A binder to this RHS repeat domain-containing protein from Pseudomonas had to solve a problem of mixed chemistry. The site spanned a series of β-strands and their connecting loops, where leucines and aromatic rings lay among charged and polar groups. Covering nonpolar surface generally favors association, but any polar group covered along with it gives up water and needs a new partner.

Target sequence: LQDRLITEHQGWGTTRYEYDALGQLSQCRLPDGSKLDYHHQRGGQLSSIDLNGSRLTTHQFSAGREQQRQQGLLLSQYQYDEQGRLQAHSVSQQDRHLFHRHYAYDATGNLAGVNDSRKGNRSYHYDPLDRLINVRGTTPESFAH

The starting design, a minibinder of 76 residues: MDLDDKFYAVTKNGTLYLFEPDPEFVELTQISVDDLDLSEEAREQLEEIIREAKERGDNVLVYFDEDGKLQKEVLN

In silico complex, binder last:
């Protein structure tokens, strides 16, 4: 096993990283001494993460894109448009729907709207240089240049 | 901070981590309760969750439900 020990010092302490023989992240030691273990499926895609020996997440990919993520009892499901951009994200807990988001893009590829079952809908407006200038919806925002 | 679609982990050592949903790489970044823009009620609940996790030796997933209320799930 070729370990590439990478440390990152932040104000909270040192984070340490270990990698498997394929160069994939396999373990992280957090500043408080906690351990994350990363497990990969064939093809190198992440399958699960354990925190201190307990399952924190599981992940399911298709065509290189994450289709589902389980985090404890929470299930996230993702849908993508034909261009590979995130189109929908839903979250449920034991089959009870918690929230859903739908993302819309304008003709130039900018995020133009978000429909959110909890926070309501927002639209994003851009100038001819694709700079965000206004947000409308439940919580309108404006940006100047 | 927008808290309604973020997940947090409280380790058995009583440390609060933000769970970053990076599609290429899942990271936990240590944060303080003071880094969050919480109501007083949610702050008190989170501080209690942290205290209990350390006391009991539990790892705990923390998130906000569809009503925006703080929820926990013990992982051990």
């Amino acid at each position: 096993l070729q370990d590439r020990l990478i440390t990152e010092h932040q104000g909270w302490g040192t984070t340490r990283y270990e990698y498997d023989a394929l160069g994939q992240l396999s373990q992280c030691r957090l500043p408080d001494g906690s351990k994350l273990d990363y497990h990969h499926q064939r093809g190198g895609q992440l399958s699960s993460i354990d925190l201190n020996g307990s399952r924190l997440t599981t992940h399911q990919f298709s065509a290189g894109r994450e289709q589902q993520r389980q985090q404890g009892l929470l299930l996230s499901q993702y849908q993508y448009d034909e261009q590979g951009r995130l189109q929908a994200h839903s979250v449920s807990q034991q089959d009870r729907h918690l929230f859903h988001r739908h993302y819309a893009y304008d003709a130039t590829g900018n995020l133009a709207g978000v429909n959110d079952s909890r926070k309501g809908n927002r639209s994003y407006h851009y100038d001819p240089l694709d700079r965000l200038i206004n947000v409308r919806g439940t919580t309108p925002e404006s940006f100047a240049h | 901070m927008d808290l309604d679609d973020k997940f947090y982990a409280v380790t058995k050592n009583g440390t609060l981590y933000l769970f970053e949903p990076d599609p290429e790489f899942v990271e936990l970044t240590q944060i303080s309760v003071d880094d969050l823009d919480l109501s007083e009620e949610a702050r008190e609940q989170l501080e209690e969750i942290i205290r209990e996790a350390k006391e009991r030796g539990d790892n705990v997933l923390v998130y906000f439900d569809e009503d925006g209320k703080l929820q926990k799930e013990v992982l051990n």

All structures and changes in binding described here were computed by a model that assessed predicted interfaces, and none was measured. Each candidate was made from the baseline, the best design up to that point, and compared with it. Changes always refer to the binder, and target residues are identified as such.

## Candidate 1: F64I and L75F

Binder F64, in strand 4, grazed target R118, while loop residue L75 made a backbone hydrogen bond with target S54. The pair of changes was computed to be unfavorable. I64 remained marginal, and F75 kept the bond and added packing against target L51, S54 and L56. However, binder D4, D5 and T11 each lost an interaction, suggesting that the local gain came at the expense of the wider fit.

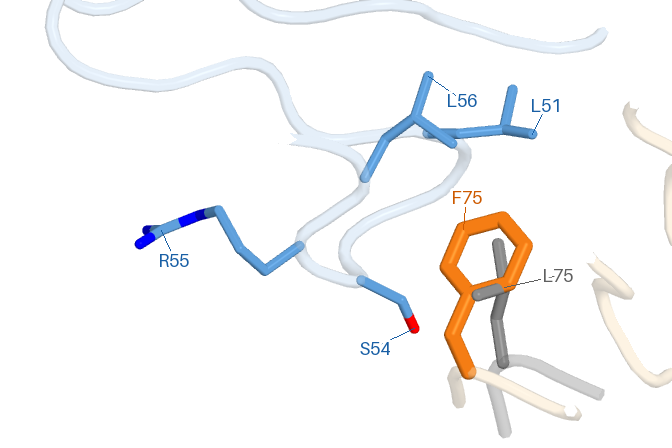
L75F beside target L51, S54, R55 and L56, with the old side chain gray, the new one orange and target residues blue. In every panel, a dashed line is a polar contact in that particular model; a bond that most other predictions lack is treated as absent in the text.

## Candidate 2: P21D

P21, in a binder loop, made only glancing contact with target R69. Aspartate outperformed it in silico, and this candidate became the baseline. D21 formed a salt bridge with target R101, lay against target H89 and made a backbone hydrogen bond with target Y78. The gain probably arose from pairing a carboxylate with the arginine, perhaps helped by releasing the backbone from the proline ring.

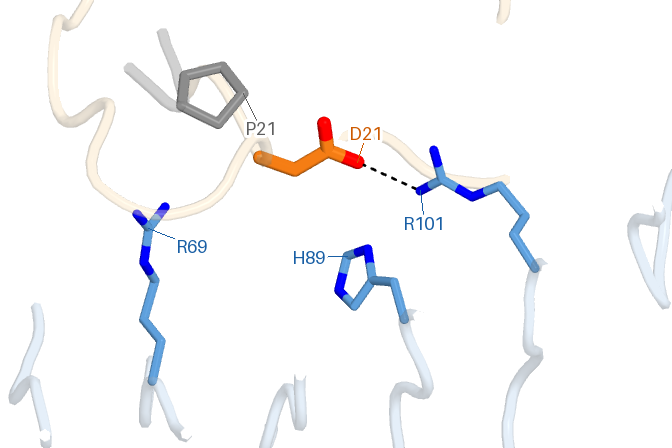
P21D with target R69, H89 and R101.

## Candidate 3: E24Y and E73F

Binder loop residue E24 rested on target F61 and hydrogen-bonded with target E66. E73, in strand 5, lay against target G72 and L73 and bonded to the latter's backbone. The candidate underperformed in silico. Y24 only brushed target Y80 and L86, while F73 retained the packing without the hydrogen bond, which a phenyl ring cannot supply. The lost polar interactions may have mattered, although the two changes could not be separated.

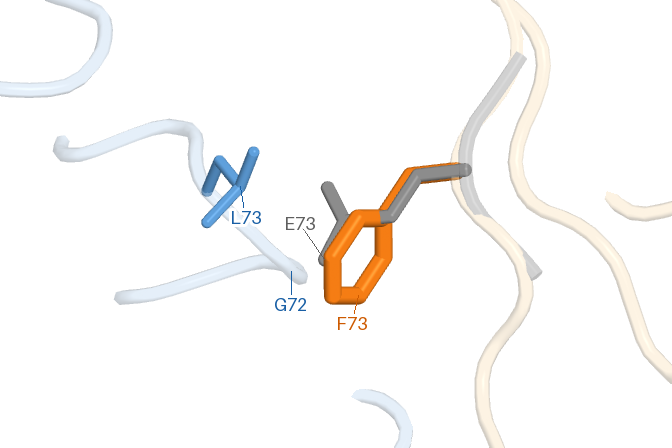
E73F next to target G72 and L73.

## Candidate 4: F7I and Q30P

In binder strand 1, F7 contacted target Q71, L74 and V91, and in strand 3, Q30 leaned on target W12. Together the changes were computed to be favorable, and both were carried forward. I7 kept only the contact with target L74, whereas P30 met both H9 and W12 of the target. Proline often stacks well against aromatic rings and isoleucine suits a strand, so either change could have contributed.

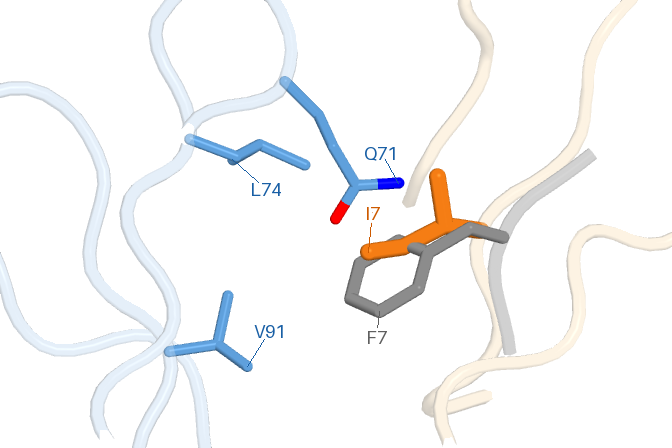
F7I among target Q71, L74 and V91.

## Candidate 5: L3M and E24D

Binder L3 sat at the fringe of target R118 and K119, and E24 contacted target F61 and E66. The changes were computed to be about neutral and were not retained. M3 settled against target R118, but the shorter D24 had no persistent partner. Either the effects canceled or these loop contacts contributed little.

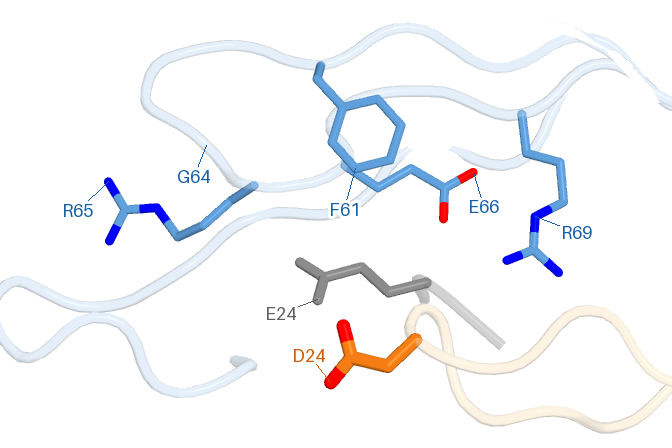
E24D with target F61, R65, E66 and R69.

## Candidate 6: T11E and S32Y

T11, in binder strand 1, hydrogen-bonded to target D32 and fitted against target D32, S34 and L51. Binder loop residue S32 scarcely reached target W12. This candidate underperformed by a wide margin in silico. It could not be placed on the target with confidence, so its contacts were unknown. Replacing a hydroxyl donor with a longer, negative side chain beside an aspartate plausibly caused repulsion, though the tyrosine may also have interfered.

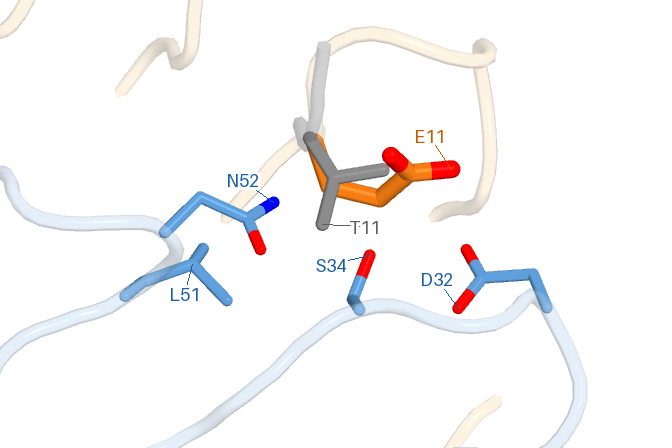
T11E near target D32, S34, L51 and N52.

## Candidate 7: F19M and D21P

F19, in binder strand 2, covered target L56, T57 and Q71, while D21 engaged target Y78, H89 and R101. In silico the candidate roughly matched the baseline, which stayed in place. M19 touched only target L56, and the restored proline had no lasting contact. Because aspartate at position 21 had helped on its own, the change at position 19 may have offset its removal.

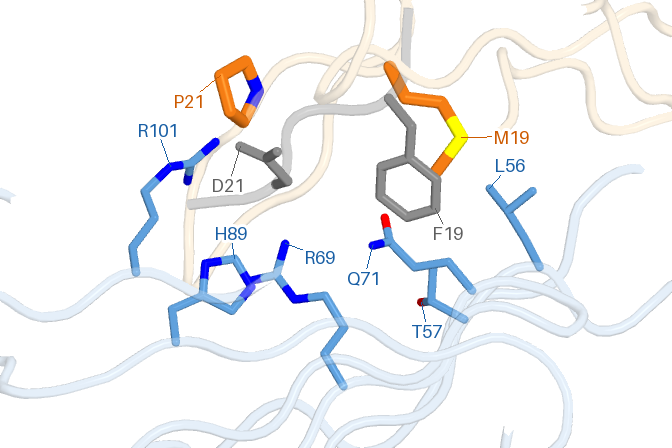
F19M and D21P with target L56, T57, Q71, H89 and R101.

## Candidate 8: V26A and P30E

Binder loop residue V26 nestled among target Y38, L46 and I49, with a backbone hydrogen bond to that tyrosine. P30 lay on target H9 and W12. The combination was computed to be strongly unfavorable. A26 merely skimmed the valine's former neighbors, and E30 made only faint contact with target P31. Loss of packing at two patches was the likely cause, in unknown proportions.

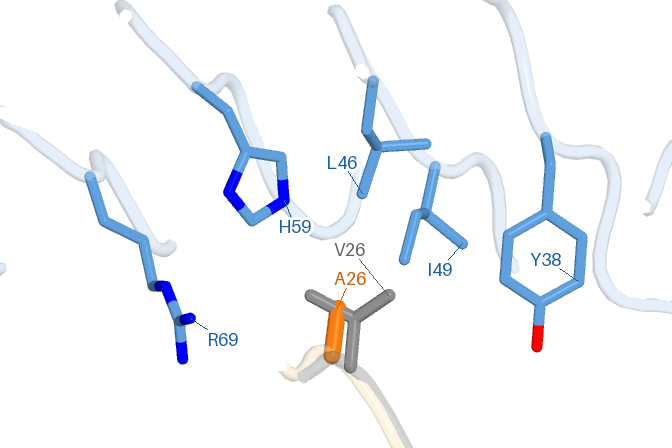
V26A amid target Y38, L46, I49, H59 and R69.

## Candidate 9: E24Y and Y63Q

Binder E24 contacted target F61 and E66. Y63, in strand 4, spanned target L74, Q93 and L98 and hydrogen-bonded to the glutamine. Changing both produced a design that greatly underperformed in silico. Y24 found no stable partner, and Q63 retained only target L74. Since candidate 5 had tolerated the loss of contacts at position 24, removal of the Y63 ring seemed the likelier cause, although a tyrosine at 24 could have carried its own penalty.

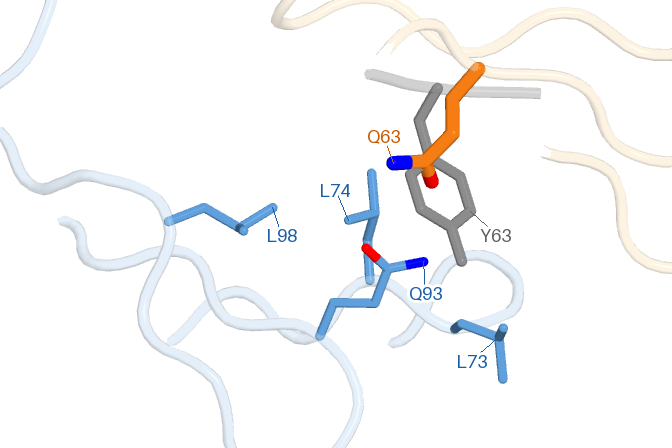
Y63Q facing target L73, L74, Q93 and L98.

## Candidate 10: E20K and L61V

Binder loop residue E20 made a backbone hydrogen bond with target R69, and L61, in strand 4, touched target Q71. The computed result was essentially unchanged, and the baseline was kept. K20 barely reached the arginine, and V61 sat loosely near target L56, Q71, G72 and L74. Binder T11 gained a hydrogen bond to target S34, which may have compensated.

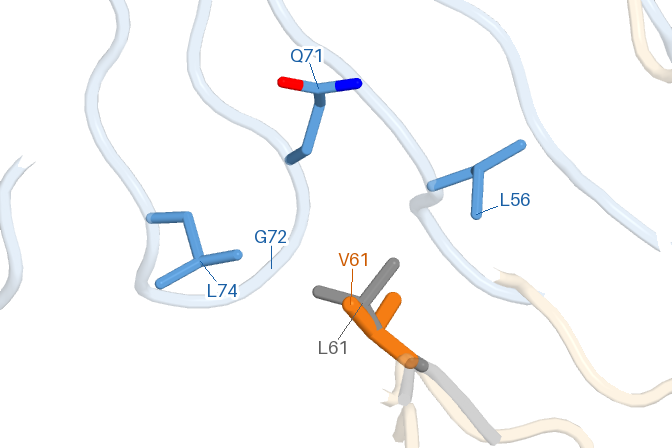
L61V with target L56, Q71, G72 and L74.

## Candidate 11: K12I and F64Q

K12, in a binder loop, lay against target N52, and F64 made a backbone hydrogen bond with target R118. These changes were computed to be highly unfavorable. Q64 kept its bond, but the binder shifted on the target, with I12 against target L30 and L51 and binder D5 losing its salt bridge to target R101. The new hydrophobic side chain may have drawn the loop toward the leucines and disturbed the overall alignment, though it was not tested alone.

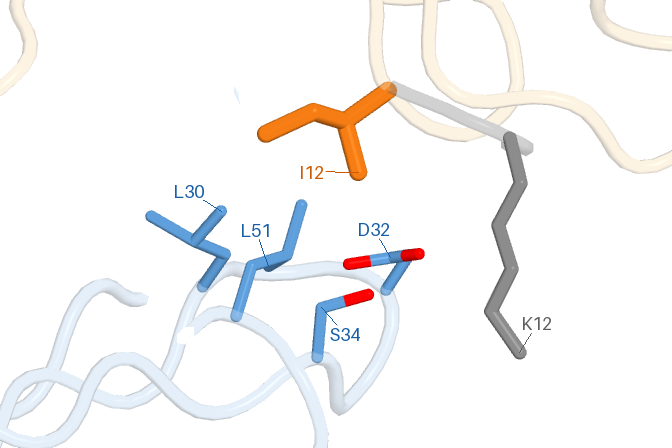
K12I with target L30, D32, S34 and L51, with the baseline binder overlaid on the candidate's pose.

## Candidate 12: P30D

Binder P30 rested against the rings of target H9 and W12. On its own, the change to aspartate underperformed in silico. D30 hardly touched the tryptophan, and binder V26 lost its packing with target Y38 and L46. A well-hydrated carboxylate was probably a poor match for this aromatic surface, consistent with the glutamate in candidate 8.

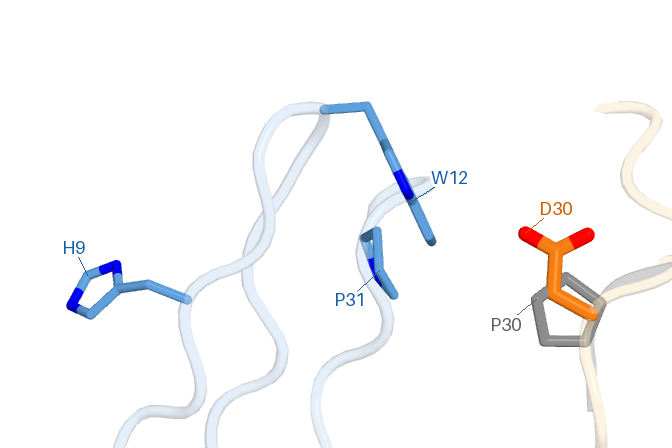
P30D beside target H9, W12 and P31.

## Candidate 13: L28F

L28, in binder strand 3, packed between target L30 and L36. Phenylalanine here was computed to be very unfavorable. F28 contacted target L36 and L56 but left target L30, and binder D5 and E20 lost backbone hydrogen bonds with target R101 and R69, respectively. Both side chains are hydrophobic, so the problem was probably shape, with the larger, rigid ring altering how the binder sat.

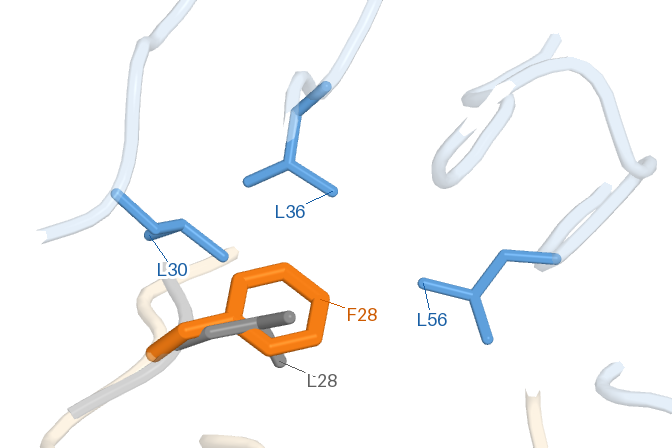
L28F among target L30, L36 and L56.

## Candidate 14: P23F and Y63I

Binder loop residue P23 lay on target Y78 and L86, while Y63 engaged target L74, Q93 and L98. In silico, the pair underperformed the baseline. F23 made no consistent contact, and I63 kept only target L74, losing the hydrogen bond to target Q93. Neither glutamine nor isoleucine had reproduced the reach of the tyrosine, but the loss of the proline's packing could also explain this result.

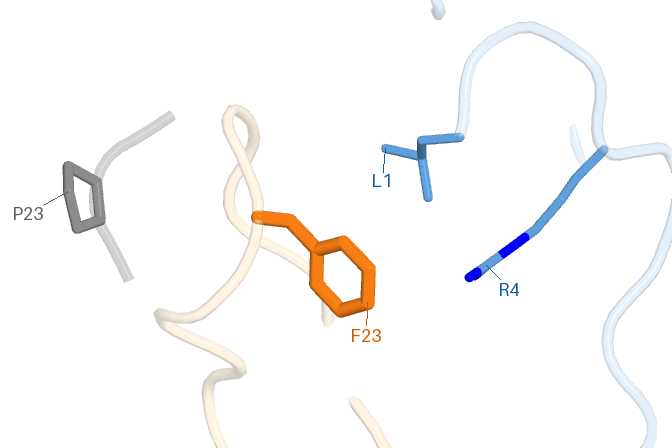
P23F with target L1 and R4, with the baseline binder superposed on the candidate's pose.

## Candidate 15: M1L and F19I

Binder M1 had no regular contact with the target, whereas F19 covered target L56, T57 and Q71. The candidate outperformed the baseline in silico and replaced it. The new leucine remained unengaged, and I19 only grazed target L56 and Q71. Binder L3 gained packing with target R118, while binder T11 and V26 lost some of theirs. These contacts did not explain the gain, and isoleucine's preference for strands was only one possible reason.

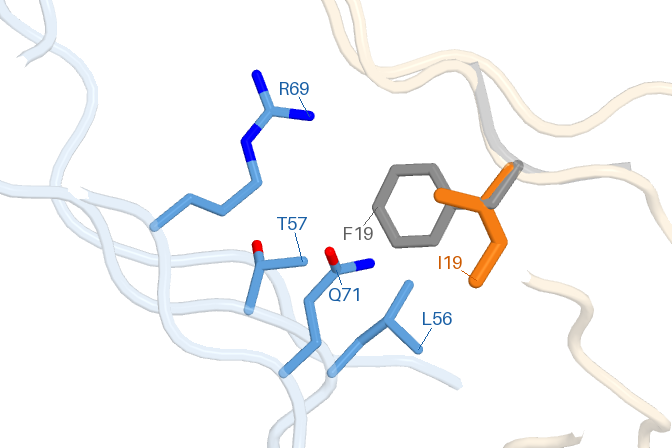
F19I near target L56, T57, R69 and Q71.

## Candidate 16: L1N and N13S

Binder L1 had no steady partner. N13, in a binder loop, touched target D32 and hydrogen-bonded to its backbone and to target S34. The changes were computed to make little difference and were not adopted. N1 stayed free, and S13 still touched and bonded to target D32, suggesting that another small polar residue could serve here.

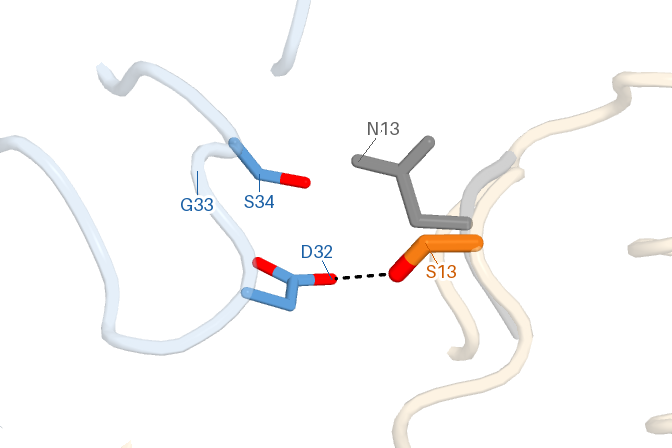
N13S alongside target D32, G33 and S34.

## Candidate 17: E73N

Binder E73 contacted target G72 and L73, with a hydrogen bond to the leucine's backbone. Asparagine performed comparably in silico, leaving the baseline as it was. N73 preserved both the packing and the bond with target L73. Taken with the phenylalanine in candidate 3, this suggested that hydrogen bonding mattered more than charge at this position.

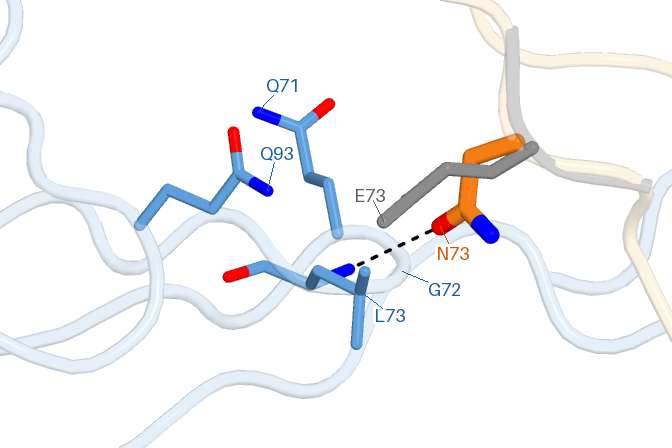
E73N with target Q71, G72, L73 and Q93.

## Candidate 18: L3P and P30N

Binder L3 lay along target R118, and P30 contacted target H9 and W12. The double change was computed to be unfavorable. P3 lost hold of the arginine, while N30 touched and hydrogen-bonded to target W12 but no longer met target H9. Binder E27 also lost a salt bridge with target R4. The result fitted a preference for proline at position 30, although L3P may have shared the cost.

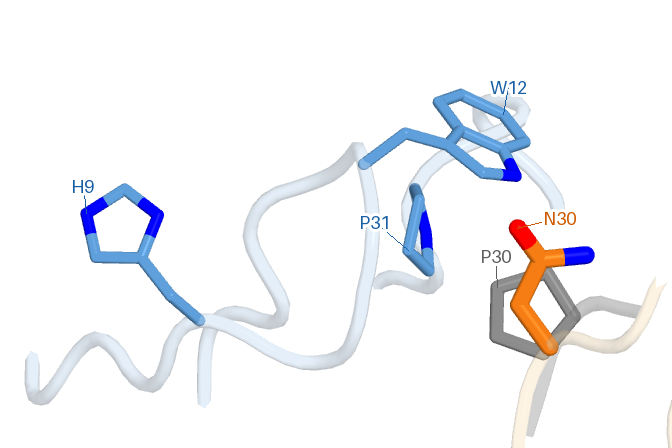
P30N beside target H9, W12 and P31.

## The final design and the preferences of the site

The best design was candidate 15, which carried M1L, F7I, F19I, P21D and Q30P. It far outperformed the starting design in silico, and its interface was predicted with confidence.

Final sequence: LDLDDKIYAVTKNGTLYLIEDDPEFVELTPISVDDLDLSEEAREQLEEIIREAKERGDNVLVYFDEDGKLQKEVLN

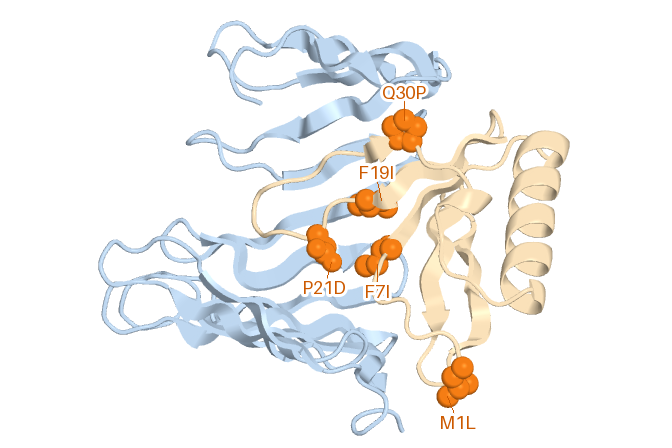
The final complex, with the target pale blue, the binder pale orange and side chains that differ from the start as orange spheres.

The predictions favored compact nonpolar side chains over the target's leucine-rich and aromatic patches. Single changes supported binder L28 against target L30 and L36, and binder P30 against target H9 and W12. Paired changes pointed less directly to binder V26 near target Y38 and I49, and binder P23 on target Y78 and L86. Isoleucines at binder positions 7 and 19 belonged to favorable pairs, but neither was isolated.

Among polar interactions, the clearest preference was for aspartate at binder position 21, opposite target R101. The models also appeared to favor a small hydrogen-bond donor at position 11, which joined binder N13, T15 and Y17 around target D32, and a tyrosine at position 63 that could reach target L74, Q93 and L98. Binder positions 1, 13, 20, 61 and 73 tolerated some variation, with polar replacements at 13 and 73 preserving hydrogen bonding.

The predictions argued against acidic residues at binder position 30 and a bulky ring at 28. Less certainly, they disfavored an acid facing target D32, a hydrophobic residue at binder position 12 and truncation at 26. Every candidate that introduced an aromatic ring underperformed in silico, usually alongside a second change, suggesting that this surface favored close fit and matched polar groups over added bulk.